Engineer: The target is an HTH gntR-type domain-containing protein from unclassified Acidobacteriota, possibly just one domain of it. The site mixes acidic, basic and greasy side chains across helices and loops. How does a nanobody satisfy the charges while covering the nonpolar surface?

The target sequence is: MAPQPSIEPSHLQRRIRGEFNEMPGLCLTFGQAQRLWGLDREACARTLNDLMAEGFLRRTPGGVYLRSDRRYRATVA

The starting nanobody is: EVQLVESGGGLVQPGGSLRLSCTASGMISRKNRMGWYRQAPGNQRELAATINHFLETNYADSVKGRFTISRDKNTVYLQMNSLKPEDTAVYYCHLLPLLPDGSLRDYWGQGTQVTVSS

Here is the predicted structure of the unmutated complex.
């Protein structure tokens, strides 16, 4: 069952997923994500890690988070 | 060529109030955070208050309950009530926008002096 809706991780996850979908090239370090979205360390880590576990985001060796779908700009028909 | 124009500083007695404003101009992403930082002589610049594009606010403990941050698009306001001598500092407007390449860049105003003195 999903967690209760009060300050639910699912609501934060949906918000953050929407930020990346609205701007597919979005690429932020952990600290930049915290600063832009006003997230404490625990909430930010949980959200980004969950989105990575789902395959939505990936993290570069340099610590940058971005959508895993690298084909959003390169595919031709 | 983002520009930040601050106003509203000045001299006020303890217990008084001031309202700072800052307008960001130029091509600025809707996804941004604005805020006010302050720096007293001999100290590091510290956060006073921030507000993001979701209108969520954050305050330093030292100003909670006395300062209120708000925004109207690219203009940010800081209502400062019950001012104390300890609030004396240069207040800097801060803008943290997403750039077209998906990264962030800090922009700072020139600063406005707030002095709380008898």

Analyst: All structures here, and all verdicts on binding, are computed rather than measured. Numbering runs sequentially along each chain, with no antibody scheme, and each step is compared with the best design so far.

Engineer: Is it true that E56I, in CDR2, would leave binding unaffected?

Analyst: No, predicted binding rises. E56 forms a salt bridge with target R15, whereas isoleucine packs against target I7 and G38, and binder N52 gains a hydrogen bond to the target's L36 backbone. Nonpolar contact seems worth more here than the charge pair. E56I is carried forward.

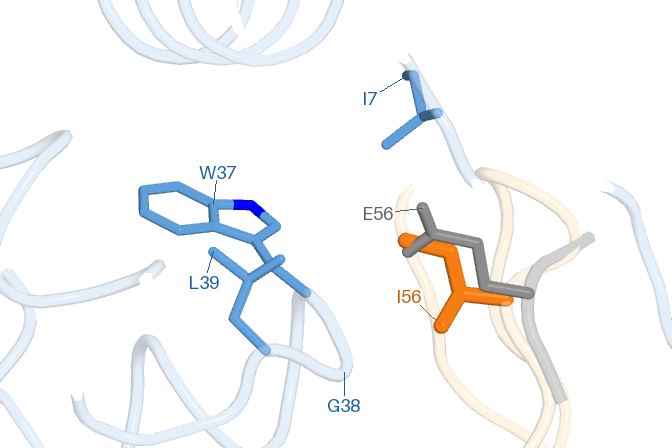
E56I near target I7 and G38, with the old binder overlaid on the new pose, the old side chain gray, the new one orange and target residues blue. Each close-up shows one of several predicted models, with close polar atoms joined by dashes; a bond that most other predictions lack is treated as absent in the text.

Engineer: Characterise the outcome of L96V in CDR3.

Analyst: Impaired binding is predicted. Leucine rests against target R35, which valine hardly reaches. Arginine's nonpolar stem offers a packing surface, and valine is probably too short to use it.

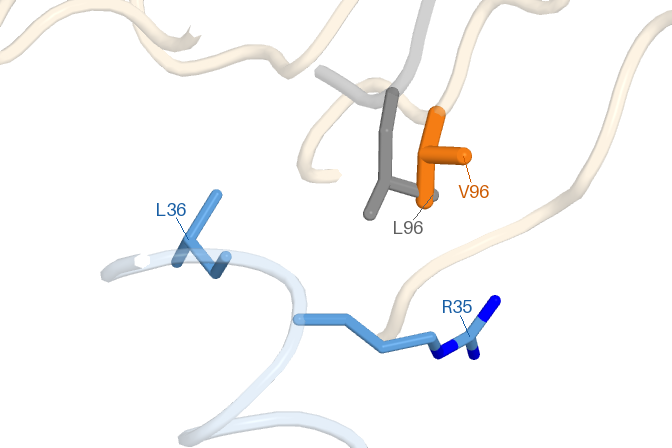
L96V beside target R35 and L36.

Engineer: Does K31L, in CDR1, sacrifice binding strength?

Analyst: Yes, a great deal in the prediction. Lysine packs against target E19 and E22 and forms salt bridges with both. Leucine retains only the E19 packing, presumably leaving the acidic pair less well compensated.

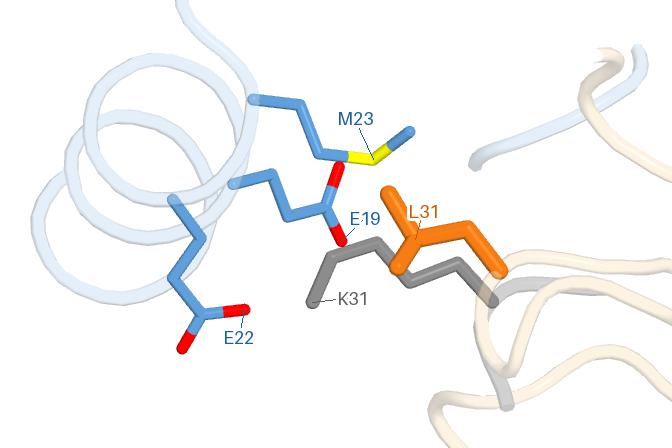
K31L with target E19, E22 and M23.

Engineer: Would L104F, in CDR3, leave binding unaffected?

Analyst: No, modelled binding drops. Both side chains touch target L28, Q32 and L36, but binder G102 loses its backbone hydrogen bond to target C27. The bulkier ring may nudge the loop without reaching anything new.

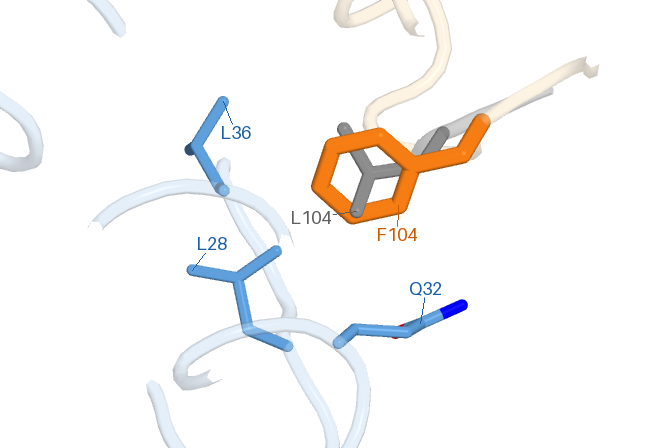
L104F against target L28, Q32 and L36.

Engineer: How would you characterise T57V in CDR2?

Analyst: Predicted binding is essentially unchanged. Neither residue has a lasting contact with the target, so trading a hydroxyl for a methyl group apparently matters little. T57 stays.

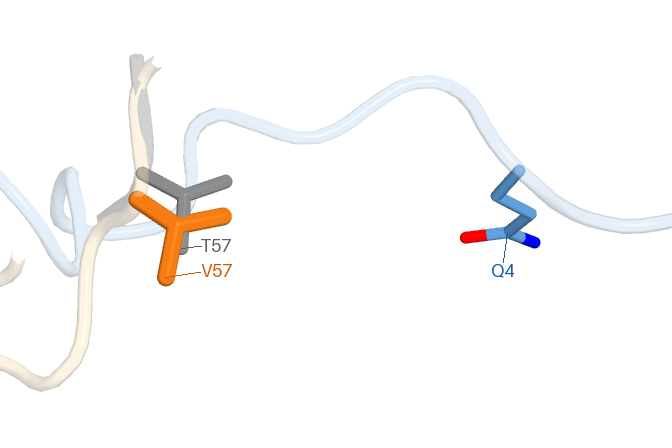
T57V near target Q4.

Engineer: Does D101E, in CDR3, cost binding strength?

Analyst: Yes, the predicted loss is large. Aspartate only grazes target G25, yet the glutamate variant cannot be placed on the target with confidence. The contacts don't explain why one extra methylene matters so much.

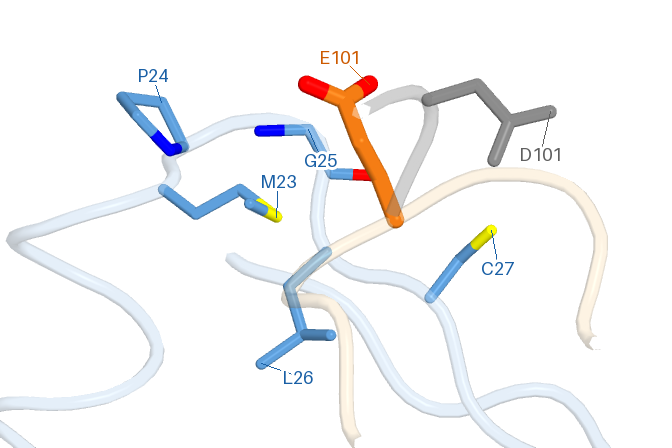
D101E overlaid on the earlier pose, near target residues M23 to C27.

Engineer: Is it true that G102M, next door, would leave binding as it is?

Analyst: No, binding is expected to rise. Glycine's backbone bond to target C27 gives way to methionine packing against target M23, L26 and C27. Among other shifts, binder K31 trades packing on target E22 for M23, and binder N58 bonds to the target's G38 backbone. Covering the nonpolar patch plausibly outweighs the lost bond. The best design so far becomes E56I+G102M.

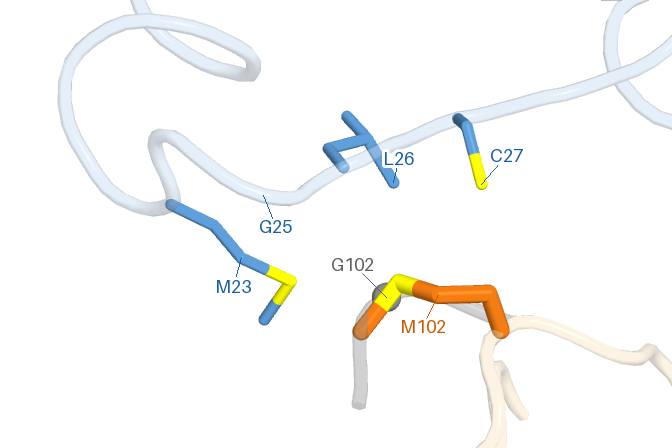
G102M with target M23, G25, L26 and C27.

Engineer: Characterise the outcome of L98M in CDR3.

Analyst: Severely impaired binding is predicted. Leucine now packs against target M23. Methionine contacts target L26 instead, and binder M102 loses touch with target C27. Both side chains are greasy, so shape may be what counts.

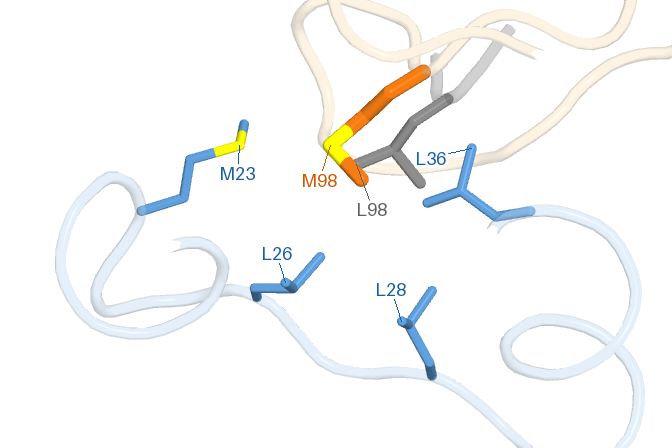
L98M among target M23, L26, L28 and L36.

Engineer: Does L104T sacrifice strength?

Analyst: Yes, heavily, by the prediction. Leucine covers target Q32 and L36, while the smaller, polar threonine just brushes Q32, probably leaving nonpolar surface exposed. Binder R33 also ends up near the like charge of target R35.

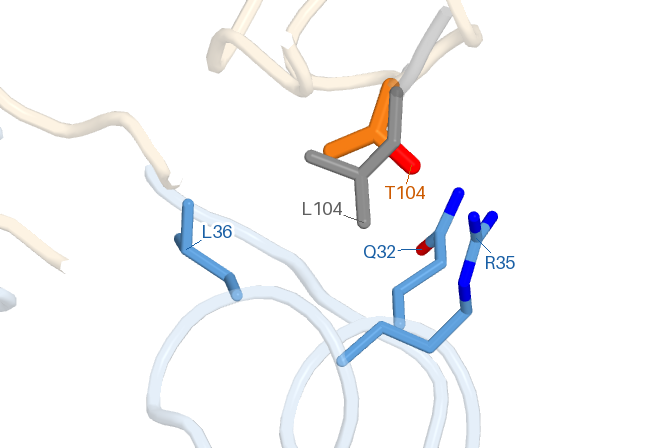
L104T near target Q32, R35 and L36.

Engineer: Would binding be unaffected by N32W in CDR1?

Analyst: No, computed binding falls. Tryptophan, like asparagine, scarcely touches target L36. Binder R33 gains contact with target G38, but binder M102 loses target C27. The added bulk may disturb the loops without finding a partner of its own.

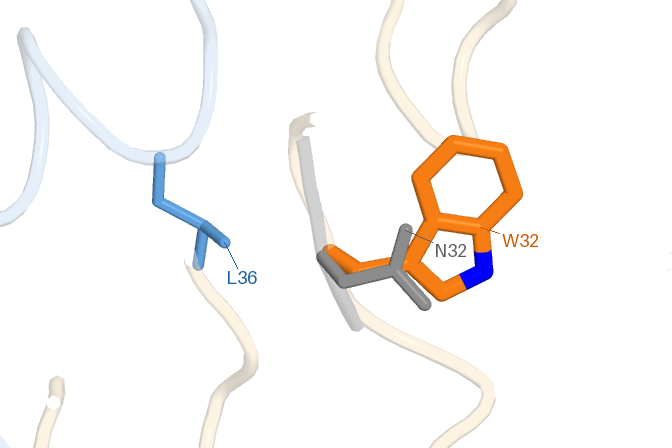
N32W near target L36.

Engineer: What is the outcome of Y59V in CDR2?

Analyst: About the same binding is expected. Tyrosine has no consistent target contact, and valine merely skims target P3. A salt bridge appears between binder R30 and target E22, without evident benefit. Y59 stays.

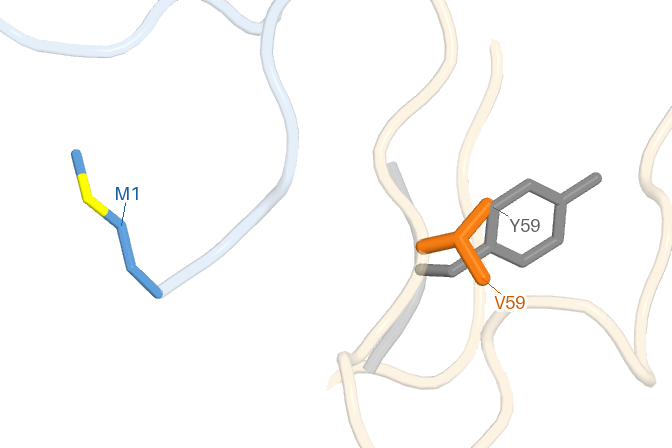
Y59V near target M1.

Engineer: Does L98Y give up binding strength?

Analyst: Yes, predicted strength falls sharply. Leucine sits against target M23, but tyrosine yields no reliable pose, so its contacts are unknown. Together with the methionine result, this suggests a space suited to leucine's compact branching.

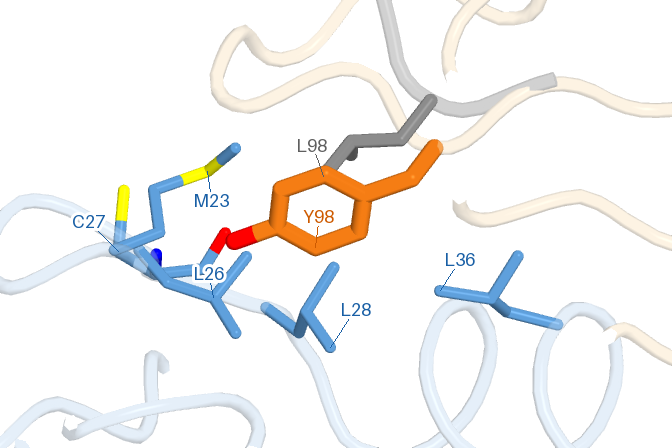
L98Y overlaid on the earlier pose, near target M23, L26 and L36.

Engineer: Is it true that L96K would make no difference?

Analyst: No, modelled binding drops steeply, and the binder's placement becomes uncertain. Lysine would bring a positive charge to where leucine lies against target R35, so repulsion is a plausible cause. Valine's result suggests that being uncharged is not enough either.

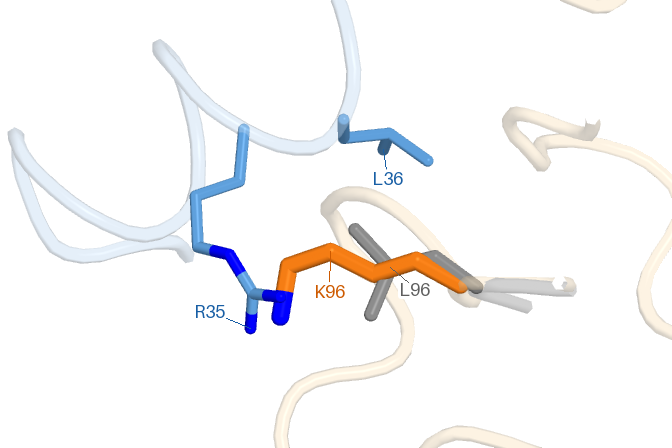
L96K overlaid on the earlier pose, beside target R35 and L36.

Engineer: Characterise D106K in CDR3.

Analyst: Greatly impaired binding is predicted. Aspartate forms a salt bridge with target R35, while lysine holds no lasting contact. The pose shifts, and binder R33 loses its hydrogen bond to the R35 backbone. New packing elsewhere does not compensate, suggesting that the charge pair helps position the nanobody.

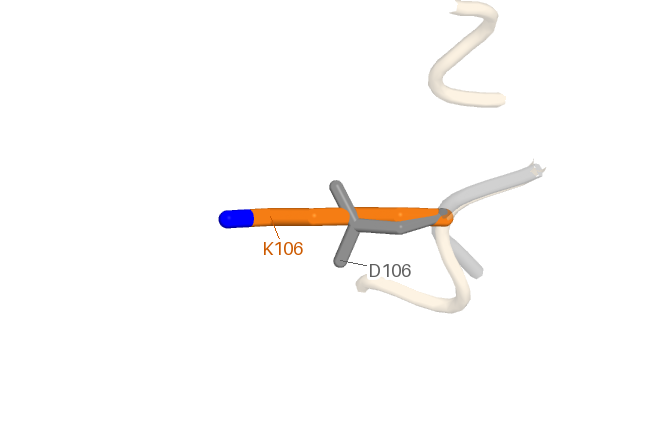
D106K with the old binder overlaid on the new pose and no target residue close enough to draw.

Engineer: Does P100R, in CDR3, sacrifice strength?

Analyst: Yes, a large loss is predicted, with no dependable pose. Proline makes no sustained target contact, so there is no lost interaction to blame. Its ring restricts the backbone and may help shape the loop.

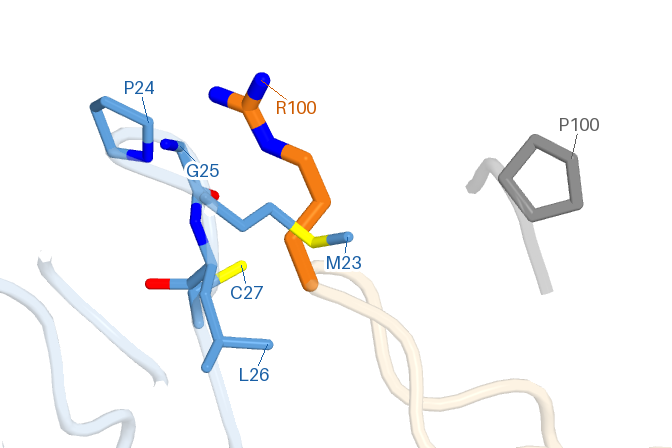
P100R overlaid on the earlier pose, near target residues M23 to C27.

Engineer: Would H53S, in CDR2, leave binding unaffected?

Analyst: No, predicted binding rises. Histidine hydrogen-bonds to target E19 and packs against it and target L36, whereas serine hardly touches E19. However, binder K31 gains a bond to the E19 backbone and packing against target L26, and binder R33 reaches target L36. Despite a couple of contacts lost elsewhere, the smaller residue may let its neighbours settle closer. H53S joins the best design so far.

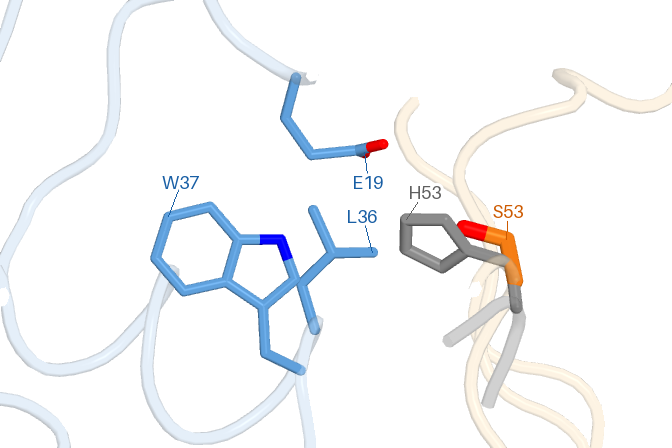
H53S with target E19, L36 and W37.

Engineer: Characterise the outcome of L104Y.

Analyst: Binding is predicted to be far weaker. Leucine's packing against target Q32 and L36 gives way to a complex too uncertain to interpret. With phenylalanine and threonine also faring worse, the position seems to favor a medium-sized aliphatic side chain.

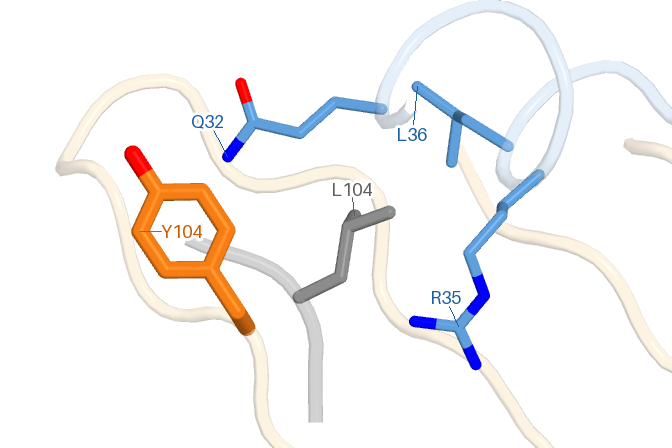
L104Y overlaid on the earlier pose, near target Q32, R35 and L36.

Engineer: Does K31F sacrifice binding strength?

Analyst: Yes, much of it in the prediction. Lysine now has two salt bridges, the bond to the target's E19 backbone, and packing against target M23 and L26. Phenylalanine only packs against E19. Binder R30 pairs with target E22, but that is no rescue. As with leucine, the missing positive charge is the likely cause.

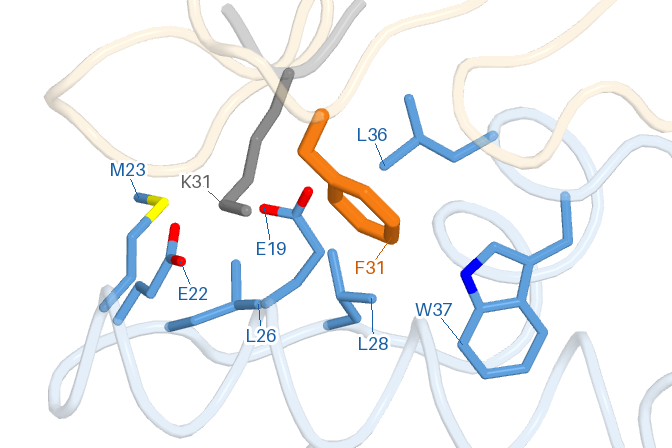
K31F with target E19, E22, M23 and L26.

Engineer: Which design comes out best overall?

Analyst: The one carrying H53S+E56I+G102M. Its predicted binding is far better than the start's, and its interface is modelled with confidence.

Its sequence is: EVQLVESGGGLVQPGGSLRLSCTASGMISRKNRMGWYRQAPGNQRELAATINSFLITNYADSVKGRFTISRDKNTVYLQMNSLKPEDTAVYYCHLLPLLPDMSLRDYWGQGTQVTVSS

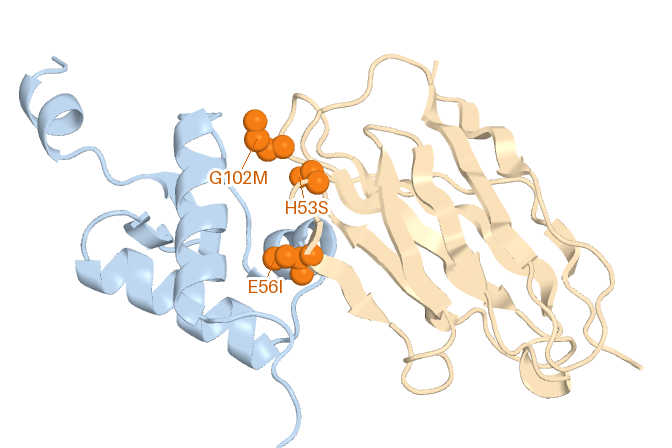
The final complex, with the target pale blue, the binder pale orange and the side chains that differ from the start as orange spheres.

Engineer: So what does this target want from a binder?

Analyst: The predictions favor two charged anchors: binder K31 against target E19 and E22, and binder D106 against target R35. They also favor closely fitted nonpolar side chains, with binder L96 on target R35, L98 on M23, L104 on Q32 and L36, M102 across M23, L26 and C27, and I56 on I7. A small serine at binder position 53 is preferred to histidine.

Binder R33, N52 and N58 hydrogen-bond to the target backbone, and binder F54 packs against target R15, E19 and W37, though no substitution tests these four. Binder positions 57 and 59 tolerate valine without gain.

The predictions argue against removing the charge at binder position 31, adding positive charge at 96 or 106, swapping the three CDR3 contact leucines for the other shapes tried, or putting tryptophan at 32. They also favor keeping binder P100 and D101, which seem to matter despite making little or no contact.